# Reshaping an antibody interface on the *Pseudomonas aeruginosa* type 3 secretion pilotin

A tryptophan on a β-strand is the landmark of this site on the type 3 secretion system pilotin of *Pseudomonas aeruginosa*. The site also takes in neighboring strands, an acidic stretch and a loop of small, nonpolar residues.

Target sequence: QPAPMSPKVTVGGSVGGVSLQARQAQLRLRLYAVVQGRMQTIAERRYRVSGLPLRYAFDLEVDRLEGEALYLRTELSWVGVAAVQASAWQQVAAGVDERVRLVRRDCFPNCTAARPEERSGND

Starting antibody Fv: VH: QVQLVQSGAEVKKPGASVKVSCKASGYTFLLGIIHWVRQAPGQGLEWMGRIYPYNGKAKYAPRLQDRVTMTRDTSTSTVYMELSSLRSEDTAVYYCARTDIGGDRFYWGQGTTVTVSS VL: DVVMTQSPLSLPVTLGQPASISCKSSQSLYLPIVGNFLHWFQQRPGQSPRRLIYKASNRDSGVPDRFSGSGSGTDFTLKISRVEAEDVGVYYCMQNLRIPLTFGQGTRLEIK

The predicted pose of the binder on its target:
């Protein structure tokens, strides 16, 4: 009798809360785990979109998880413009429809200055 | 709705073992983490450990790791906690509690009273 | 292990009066951006524990607004603005930043 395979778990839902007015945008979603007091990036997804809401999903192999708290950072930027226009942070759980409501920066939709967190210095 | 139903009360002698079950319903069994927490009479709450039903991996409180074993049966959506070499100070109500994977919502079982006496 | 210390351990209160419970942790429970991994639970006589406050200051669904939480880092407070008879029970703080999860000793709230 074959051994059961470890199932995959999904963290997913929708991203909304701002209007794109048919502009081309990129959404960057980074999934973090809190492991013994430290944040660790465990997955990343990017989507190119011209409208919201967007359905997103992370399909995660169980062996990479130890049941720690999970957090999702969602960032919206216009195609061709590095500056983040809107973002969100939230705790998320597998198997729950996790809706993301983006919060606009004060400069939205014309943000041009990047902050260190809005640019990956390691990429 | 998430429900956790635990096995019934147990009376044990010192040196014996006890195995308490916790049957889950109202969610996909593999999408939760099951914790065990005990409470001696008139005392506070003590976390014993947790089990991750996906792969059966458990983490135990260091004070109990030599005596506690947590297992699961995916076919019955049930987790088990076994405590060996029982002592009178192990007399307590034993709770299972479920959290979402990644999340922080807690759902508690009704508790199982274990009495250890000679 | 993160040691959680509550005070007072016994809290007799007159109906309608405020109550305040302190919880101190031996290590900071704060992570930038995500906040404090400190939660408050209520256990009424004969019942399983129930979460009241999560992440130091957020009331759980169905928790009356007379309950509030505050604090950051190592010092946290649970307040009840006007104690009611149904508030009798034991209150615990709990941290889940680090394994093992640890609870405070509990504060028994009783009506005088």
């Amino acid at each position: 009798q074959p051994a059961p395979m470890s199932p995959k778990v999904t963290v997913g839902g929708s991203v909304g809360g701002v209007s794109l007015q048919a502009r081309q945008a990129q959404l960057r979603l980074r999934l973090y785990a809190v492991v013994q007091g430290r944040m660790q990036t465990i997955a990343e997804r990017r989507y190119r979109v011209s409208g919201l809401p967007l359905r997103y999903a992370f399909d995660l192999e169980v062996d990479r998880l130890e049941g720690e708290a999970l957090y999702l950072r969602t960032e919206l930027s216009w195609v061709g413009v590095a500056a983040v226009q809107a973002s969100a942070w939230q705790q998320v759980a597998a198997g729950v429809d996790e809706r993301v409501r983006l919060v606009r920066r004060d400069c939205f939709p014309n943000c041009t200055a990047a902050r260190p967190e809005e640019r990956s210095g390691n990429d | 709705q998430v429900q956790l139903v635990q096995s019934g009360a147990e009376v044990k002698k010192p040196g014996a073992s006890v195995k308490v079950s916790c049957k889950a319903s109202g969610y996909t069994f593999l999408l939760g983490i099951i914790h065990w927490v005990r409470q001696a009479p008139g005392q506070g709450l003590e976390w014993m450990g947790r089990i991750y039903p996906y792969n059966g991996k458990a983490k135990y409180a260091p004070r109990l790791q030599d005596r506690v074993t947590m297992t699961r049966d995916t076919s019955t959506s049930t987790v088990y906690m076994e405590l060996s070499s029982l002592r009178s100070e192990d007399t307590a109500v034993y709770y299972c509690a479920r959290t979402d994977i990644g999340g922080d919502r807690f759902y508690w079982g009704q508790g199982t009273t274990v009495t250890v006496s000679s | 292990d993160v040691v959680m210390t509550q005070s007072p351990l016994s809290l007799p209160v007159t109906l309608g009066q405020p109550a305040s419970i302190s919880c101190k942790s031996s290590q900071s429970l704060y992570l930038p951006i995500v906040g404090n991994f400190l939660h408050w639970f209520q256990q009424r006589p004969g019942q399983s524990p129930r979460r009241l406050i999560y992440k130091a200051s957020n009331r759980d669904s169905g928790v009356p607004d007379r309950f509030s939480g505050s604090g950051s880092g190592t010092d946290f407070t649970l307040k009840i603005s006007r104690v009611e008879a149904e508030d009798v029970g034991v209150y615990y703080c709990m941290q889940n930043l680090r394994i093992p999860l640890t609870f405070g000793q509990g504060t028994r709230l009783e009506i005088k």

All structures and outcomes here are computed, not measured, with each effect on binding assessed from a model of the complex. Numbering runs sequentially along each chain. Antibody residues are marked heavy or light, and unmarked residues belong to the target. Each trial is compared with the working design, the best variant so far, which changes only when swaps are kept.

## Trial 1: heavy L31Q and heavy D104L

Heavy L31 in CDR-H1 rests against V9, while heavy D104 in CDR-H3 grazes Q91. Swapping them for glutamine and leucine is predicted to destabilize the complex. The glutamine adds G95 and the leucine packs against Q91, but heavy G102 loses its backbone hydrogen bond to L70, which may outweigh the extra packing.

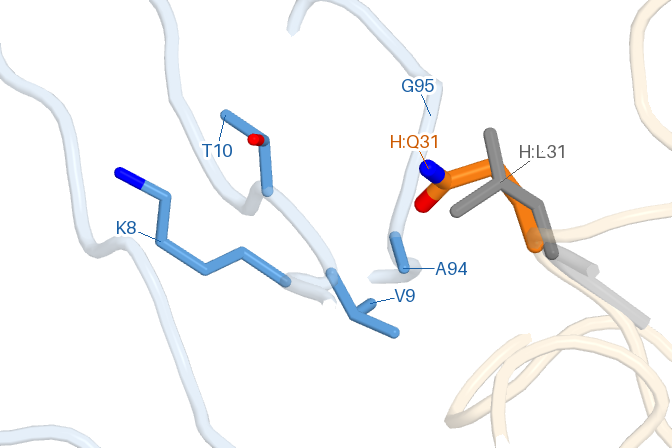
Heavy L31Q is shown with V9, A94 and G95, the old side chain in gray, the new in orange and the target's residues in blue. These views use one predicted model apiece and draw its polar contacts as dashes; some don't hold up in repeat predictions, and the text doesn't count them.

## Trial 2: heavy L30T and heavy D100L

Threonine replaces heavy L30, which has no lasting contact, and leucine replaces heavy D100, which skims A93. The modelled interaction gets stronger, and both swaps are kept. Heavy L100 packs against A93, while heavy T30 stays clear of the target. Leucine probably suits this nonpolar loop better than a carboxylate, although the swaps are not tested separately.

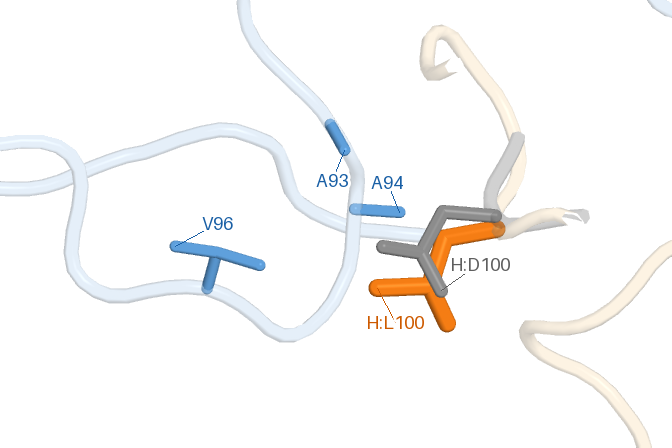
Heavy D100L is shown with A93, A94 and V96.

## Trial 3: heavy I33L and light Y30R

Heavy I33, lying against G67, becomes leucine, and light Y30, without a steady partner, becomes arginine. Predicted stability is about the same. Leucine preserves the G67 contact and arginine only brushes S120 and D123, so apparently little of substance changes.

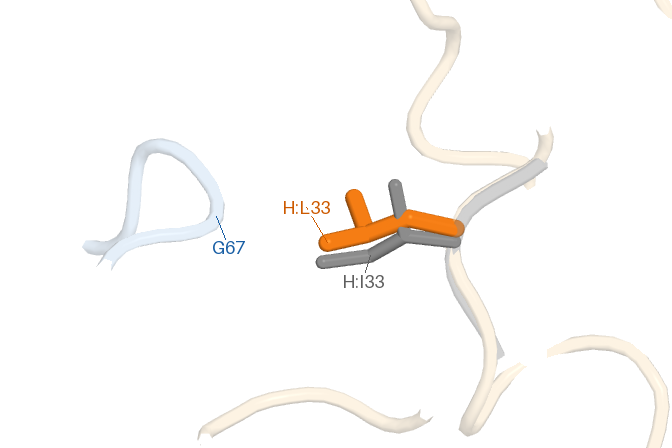
Heavy I33L appears with G67.

## Trial 4: heavy Y52N and heavy N55E

In CDR-H2, heavy Y52 touches V62 and G67 and hydrogen-bonds to the G67 backbone, while heavy N55 bonds to D63. With asparagine and glutamate in their places, the modelled interaction holds level. Heavy N52 bonds to the L65 backbone and heavy E55 to S6, but the glutamate also approaches D63, where repulsion may cancel any gain.

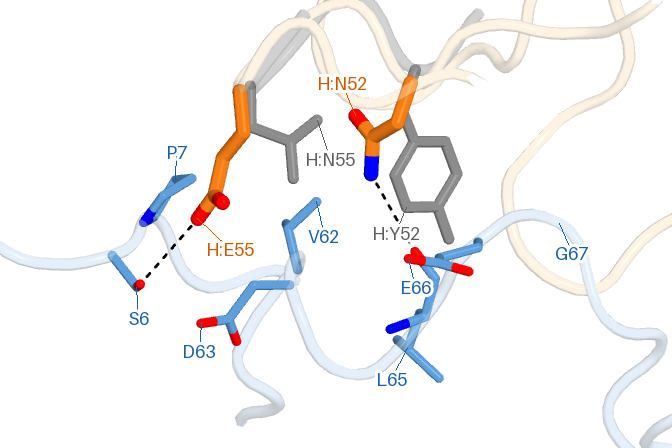
Heavy Y52N and heavy N55E are shown with S6, V62, D63, L65 and G67.

## Trial 5: heavy L100H and light Y30E

Histidine takes the place of heavy L100 against A93, and glutamate replaces the unengaged light Y30. The modelled interaction weakens. Histidine still meets A93 and even bonds to the A94 backbone, while the glutamate finds no partner. Burying a polar ring may cost more than that bond returns.

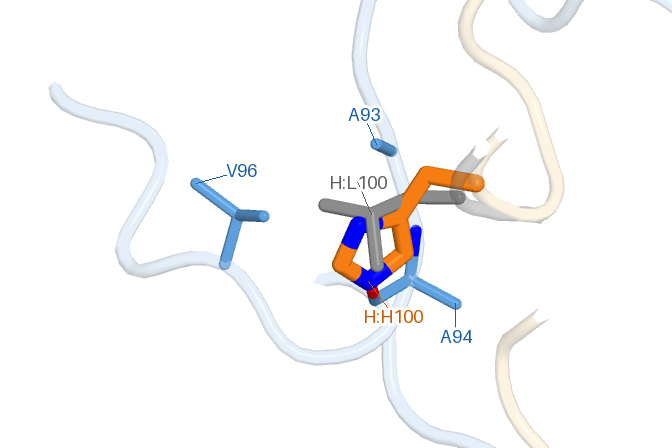
Heavy L100H appears with A93, A94 and V96.

## Trial 6: light V34W and light L97T

Light V34 in CDR-L1 sits among M39, Y71 and W89, and light L97 in CDR-L3 meets G37 through packing and a backbone hydrogen bond. Introducing tryptophan and threonine is predicted to destabilize the complex. Tryptophan additionally reaches Y32, L72 and R73, but threonine retains only the backbone bond, and light K55 loses its bond to Y71. The large ring may displace its neighbors.

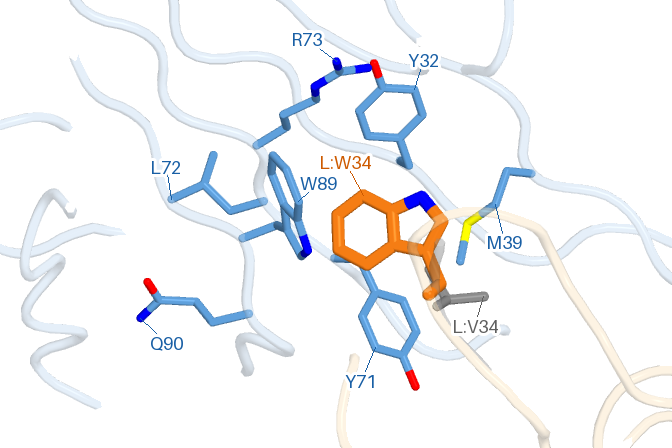
Light V34W is shown with Y32, M39, Y71, R73 and W89.

## Trial 7: heavy L31N and light I33E

Heavy L31, touching V9 and A94, becomes asparagine, and light I33, resting on W89, becomes glutamate. The pair is predicted to stabilize the complex and enters the working design. Light E33 still packs against W89, bonds to it through its own backbone and forms a salt bridge with R73. Heavy N31 lies against A94 and G95. The new charge pair is a plausible cause, though either swap could contribute.

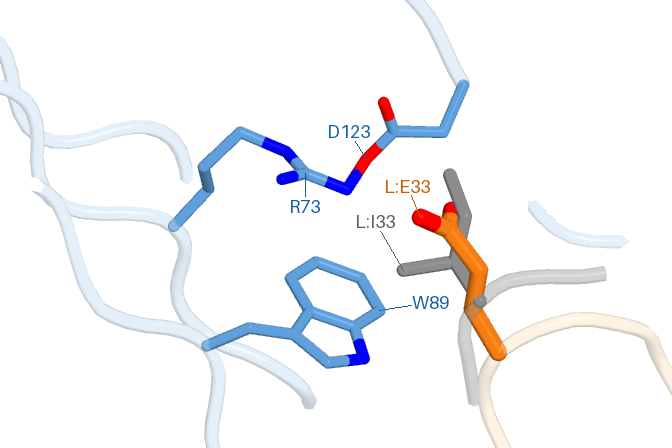
Light I33E appears with R73, W89 and D123.

## Trial 8: heavy Y52R and heavy Y54A

Heavy Y52 now touches E66 and bonds to the G67 backbone, while heavy Y54 covers V9, V62 and L65 and bonds to the V62 backbone. With arginine and alanine instead, the modelled interaction grows stronger, and both are carried forward.

Heavy R52 bonds to the L65 and G67 backbones and forms a salt bridge with E68. Heavy A54 touches only V62, and heavy G102 gains a backbone bond to E68. Shedding aromatic bulk may let the loops settle better, but the two contributions cannot be separated.

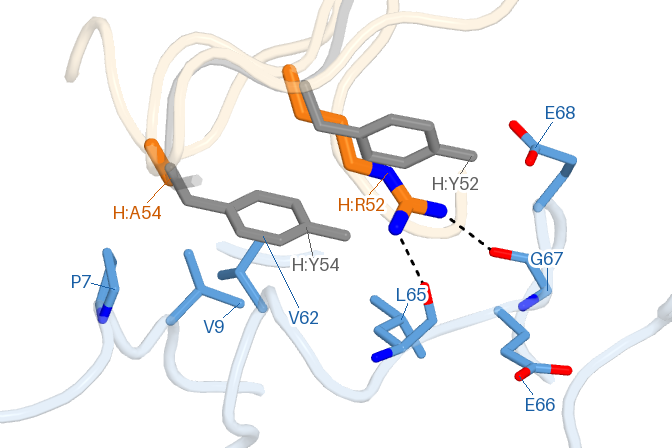
Heavy Y52R and heavy Y54A are shown with V62, L65, G67 and E68.

## Trial 9: heavy R50N and heavy D104H

Asparagine replaces heavy R50, a salt-bridge partner of E68, and histidine replaces heavy D104 at the edge of Q91. Predicted stability hardly moves. Heavy N50 loses touch with the target and heavy R52 also gives up its E68 bridge. Packing of histidine against A93 and a bridge from heavy K59 to E66 may compensate.

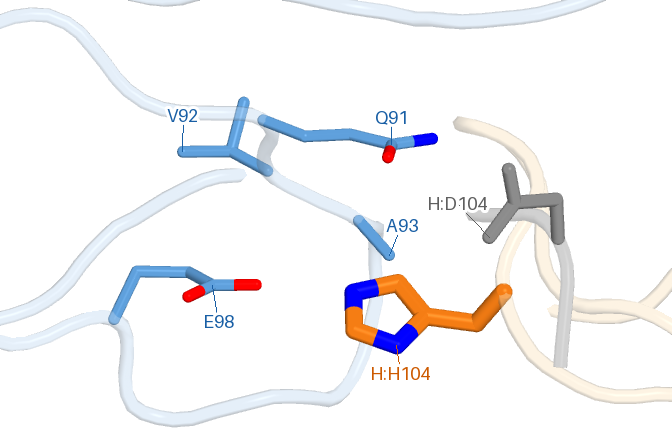
Heavy D104H appears with Q91, V92 and A93.

## Trial 10: heavy N55T and heavy R105D

Heavy N55, which touches V62 and bonds to D63, becomes threonine, and heavy R105, which has no regular contact, becomes aspartate. The modelled interaction is essentially unchanged. Threonine packs against P7 and V62, while a bridge from heavy K59 to E66 replaces that from heavy R52 to E68. These look like even trades.

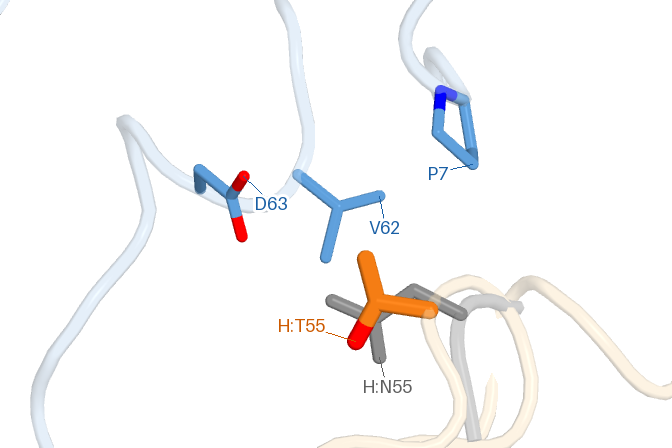
Heavy N55T is shown with P7, V62 and D63.

## Trial 11: heavy R50K and heavy I101L

Heavy R50 pairs with E68, and heavy I101 touches V9 while sharing a backbone bond with A94. Swapping in lysine and leucine is predicted to destabilize the complex. Those interactions survive and leucine adds L65, though light I99 loses its packing against E68. The contacts do not clearly explain the result.

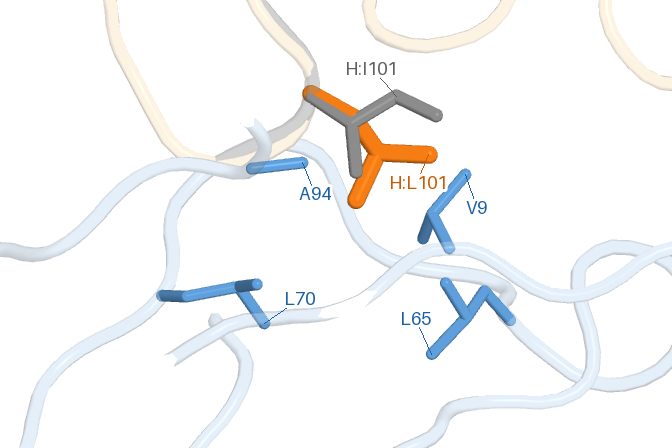
Heavy I101L appears with V9, L65, L70 and A94.

## Trial 12: heavy G103Q and light L31Y

Glutamine replaces heavy G103, which skirts Q91 to A93, and tyrosine replaces light L31, which lies on the target's V34 and G37. Predicted stability stays level. Glutamine meets A93, and tyrosine spans G37 to M39, bonding to the M39 backbone. The light chain loses hydrogen bonds to Q36, G37 and Q91, perhaps offsetting these gains.

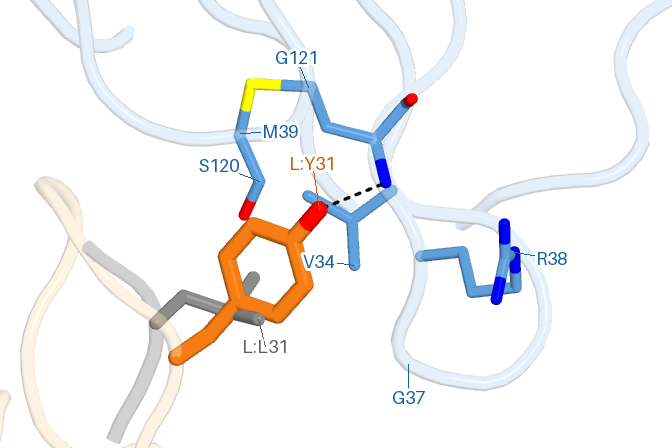
Light L31Y is shown with the target's V34, G37, R38 and M39.

## Trial 13: heavy N55V and light F37V

Heavy N55 contacts V62 and D63, and light F37 leans on the target's V34. Turning both into valine leaves the modelled interaction much as it was. Heavy V55 packs against P7, V62 and D63, whereas light V37 falls out of contact. Either the ring contributes little or packing elsewhere makes up for it.

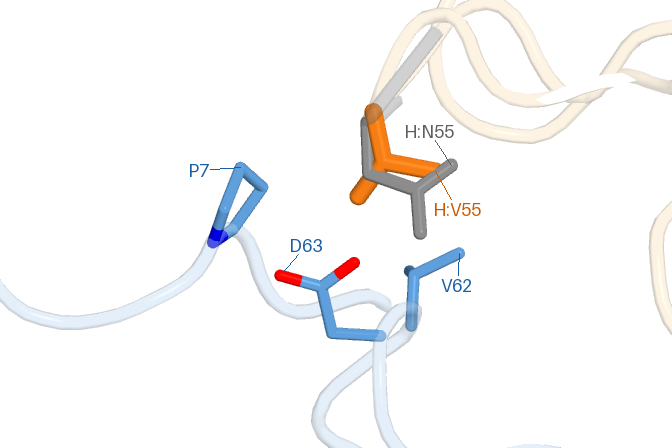
Heavy N55V appears with P7, V62 and D63.

## Trial 14: heavy N31D and light I99L

Heavy N31, against A94, becomes aspartate. Light I99, which touches E68 and bonds to Q36 through its own backbone, becomes leucine. No clear change in stability is predicted. Aspartate meets A94 and G95, and leucine preserves both contacts, probably because each resembles its predecessor in size.

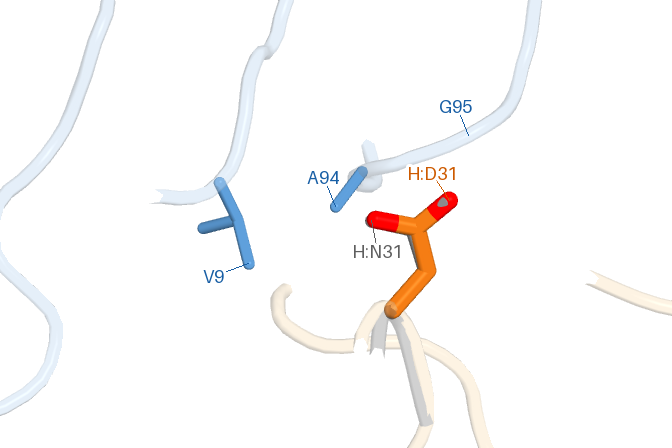
Heavy N31D is shown with V9, A94 and G95.

## Trial 15: heavy I33R and heavy G103L

Heavy I33 just reaches E68, and heavy G103 lies loosely along Q91 to A93. With arginine and leucine there, the modelled interaction gets weaker. Leucine packs against Q91 and A93, and arginine engages E68 and the L65 and G67 backbones. However, heavy R52 loses L65 and heavy N31 loses A94. The two arginines may be competing for the same partners.

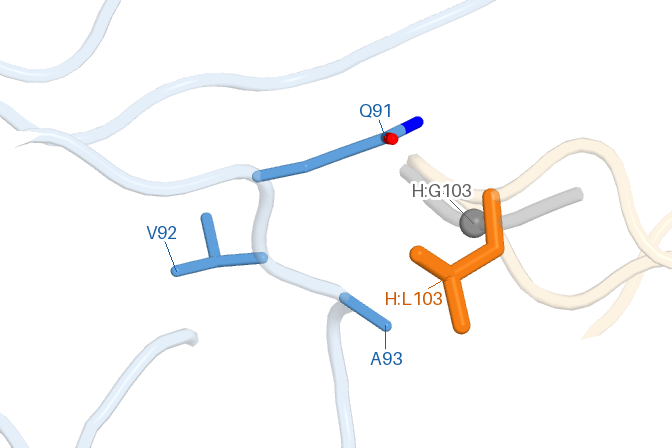
Heavy G103L appears with Q91, V92 and A93.

## Trial 16: heavy N31V and heavy I101V

Valine replaces both heavy N31, on A94, and heavy I101, which touches V9 and bonds to A94. The complex is predicted to be about as stable as before. Heavy V101 retains the backbone bond and packs against L65 and A94. Heavy V31 covers V9, A94 and G95, possibly taking over the lost V9 contact.

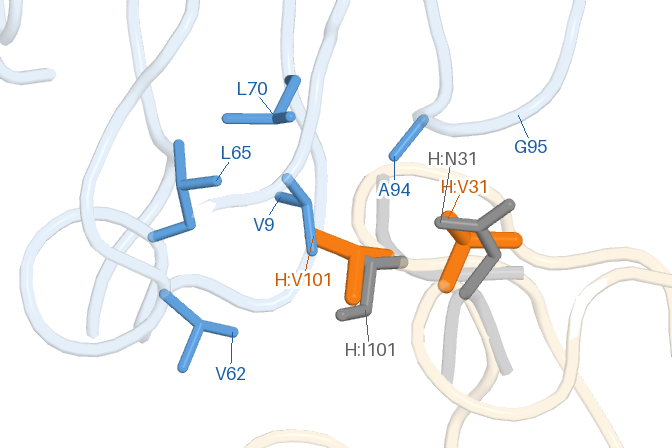
Heavy N31V and heavy I101V are shown with V9, L65, A94 and G95.

## Trial 17: heavy N55I and light I99L

Heavy N55, beside V62 and D63, becomes isoleucine, and light I99, beside Q36 and E68, becomes leucine. The modelled interaction scarcely shifts. Leucine holds the same contacts, and isoleucine packs against P7, V62 and D63, suggesting that packing can stand in for the D63 hydrogen bond.

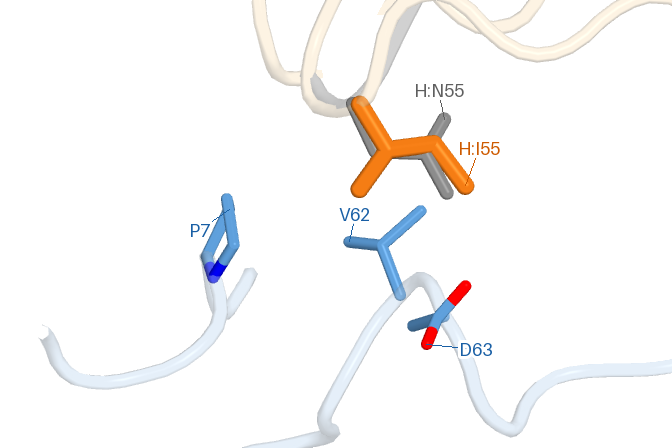
Heavy N55I appears with P7, V62 and D63.

## Trial 18: heavy R52K and light I99L

Lysine replaces heavy R52, which engages L65, G67 and E68, and leucine replaces light I99 at Q36 and E68. Predicted stability remains similar. Lysine touches V62 and bonds to the L65 backbone, and leucine retains the Q36 bond. Neither holds E68, so those two contacts seem dispensable.

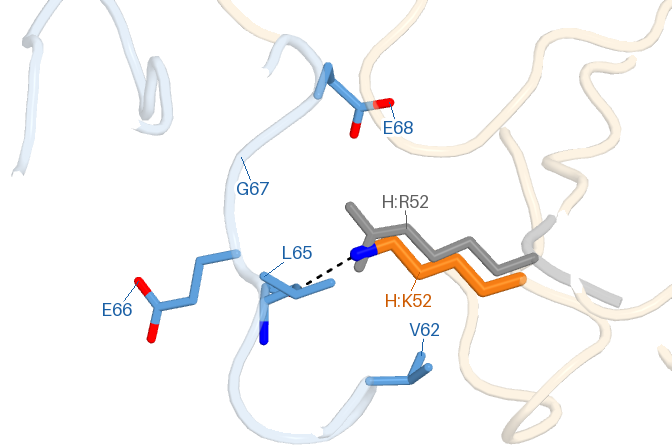
Heavy R52K is shown with V62, L65, G67 and E68.

## Trial 19: heavy R52Y and heavy N55V

Heavy R52, at L65, G67 and E68, returns to tyrosine, while heavy N55, at V62 and D63, becomes valine. The modelled interaction is about as strong as before. Tyrosine touches V62 and bonds to the G67 backbone, and valine packs against P7, V62 and D63. This hints that heavy Y54A mattered in trial 8, although new bonds from heavy R50 and heavy K57 to the target's backbone could mask a loss.

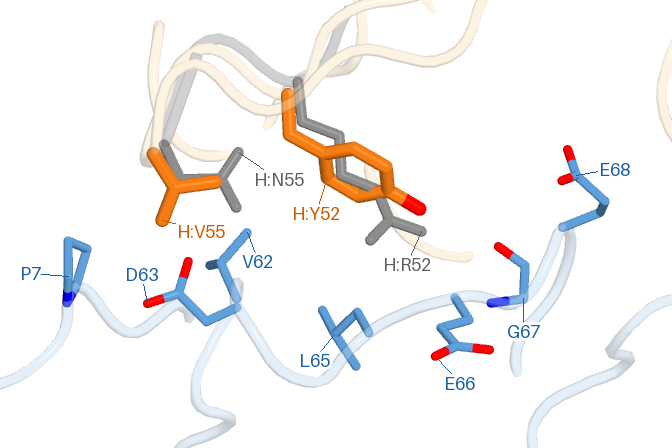
Heavy R52Y and heavy N55V appear with P7, V62, D63 and G67.

## The resulting design

The best variant is the working design from trial 8, carrying heavy L30T, heavy L31N, heavy Y52R, heavy Y54A, heavy D100L and light I33E. Its modelled interaction is far stronger than that of the start, and its interface is predicted with confidence.

Final sequence: VH: QVQLVQSGAEVKKPGASVKVSCKASGYTFTNGIIHWVRQAPGQGLEWMGRIRPANGKAKYAPRLQDRVTMTRDTSTSTVYMELSSLRSEDTAVYYCARTLIGGDRFYWGQGTTVTVSS VL: DVVMTQSPLSLPVTLGQPASISCKSSQSLYLPEVGNFLHWFQQRPGQSPRRLIYKASNRDSGVPDRFSGSGSGTDFTLKISRVEAEDVGVYYCMQNLRIPLTFGQGTRLEIK

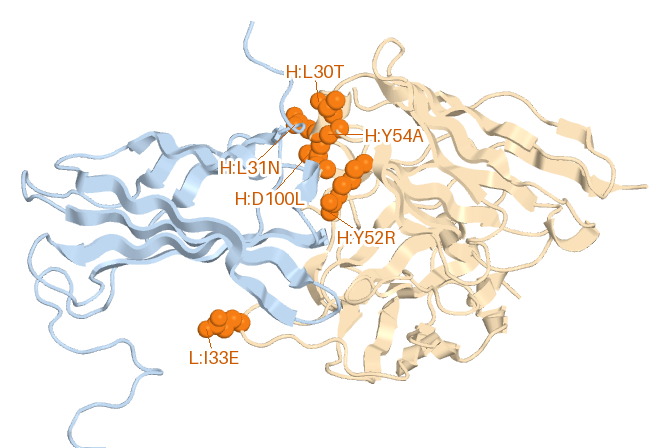
The whole complex shows the target in pale blue and the antibody in pale orange, with side chains that differ from the start as orange spheres.

## What this target wants from a binder

The predictions favor a CDR-H3 that combines nonpolar packing with backbone hydrogen bonds. Leucine at heavy 100 covers A93, a β-branched residue at heavy 101 bonds to A94, and heavy G102 bonds to E68, L70 and Q91.

In the light chain, they favor glutamate at light 33 beside R73 and W89, and a compact hydrophobic residue at light 34 against M39 and Y71. Light K55 bonds to Y71 and Q91, while CDR-L3 holds Q36 and G37.

Facing the acidic stretch from D63 to E68, the favored CDR-H2 has a small residue at heavy 54 and basic residues at heavy 50, 52 and 57, though neither E68 salt bridge appears essential. Heavy 31, 52 and 55 each accept several side chains.

The models argue against histidine at heavy 100, tryptophan at light 34, another arginine at heavy 33, leucine at heavy 104 and even the conservative pairing of heavy R50K with heavy I101L. Each caution rests on a double swap. Throughout, added contacts seem worth little when they displace the hydrogen bonds already in place.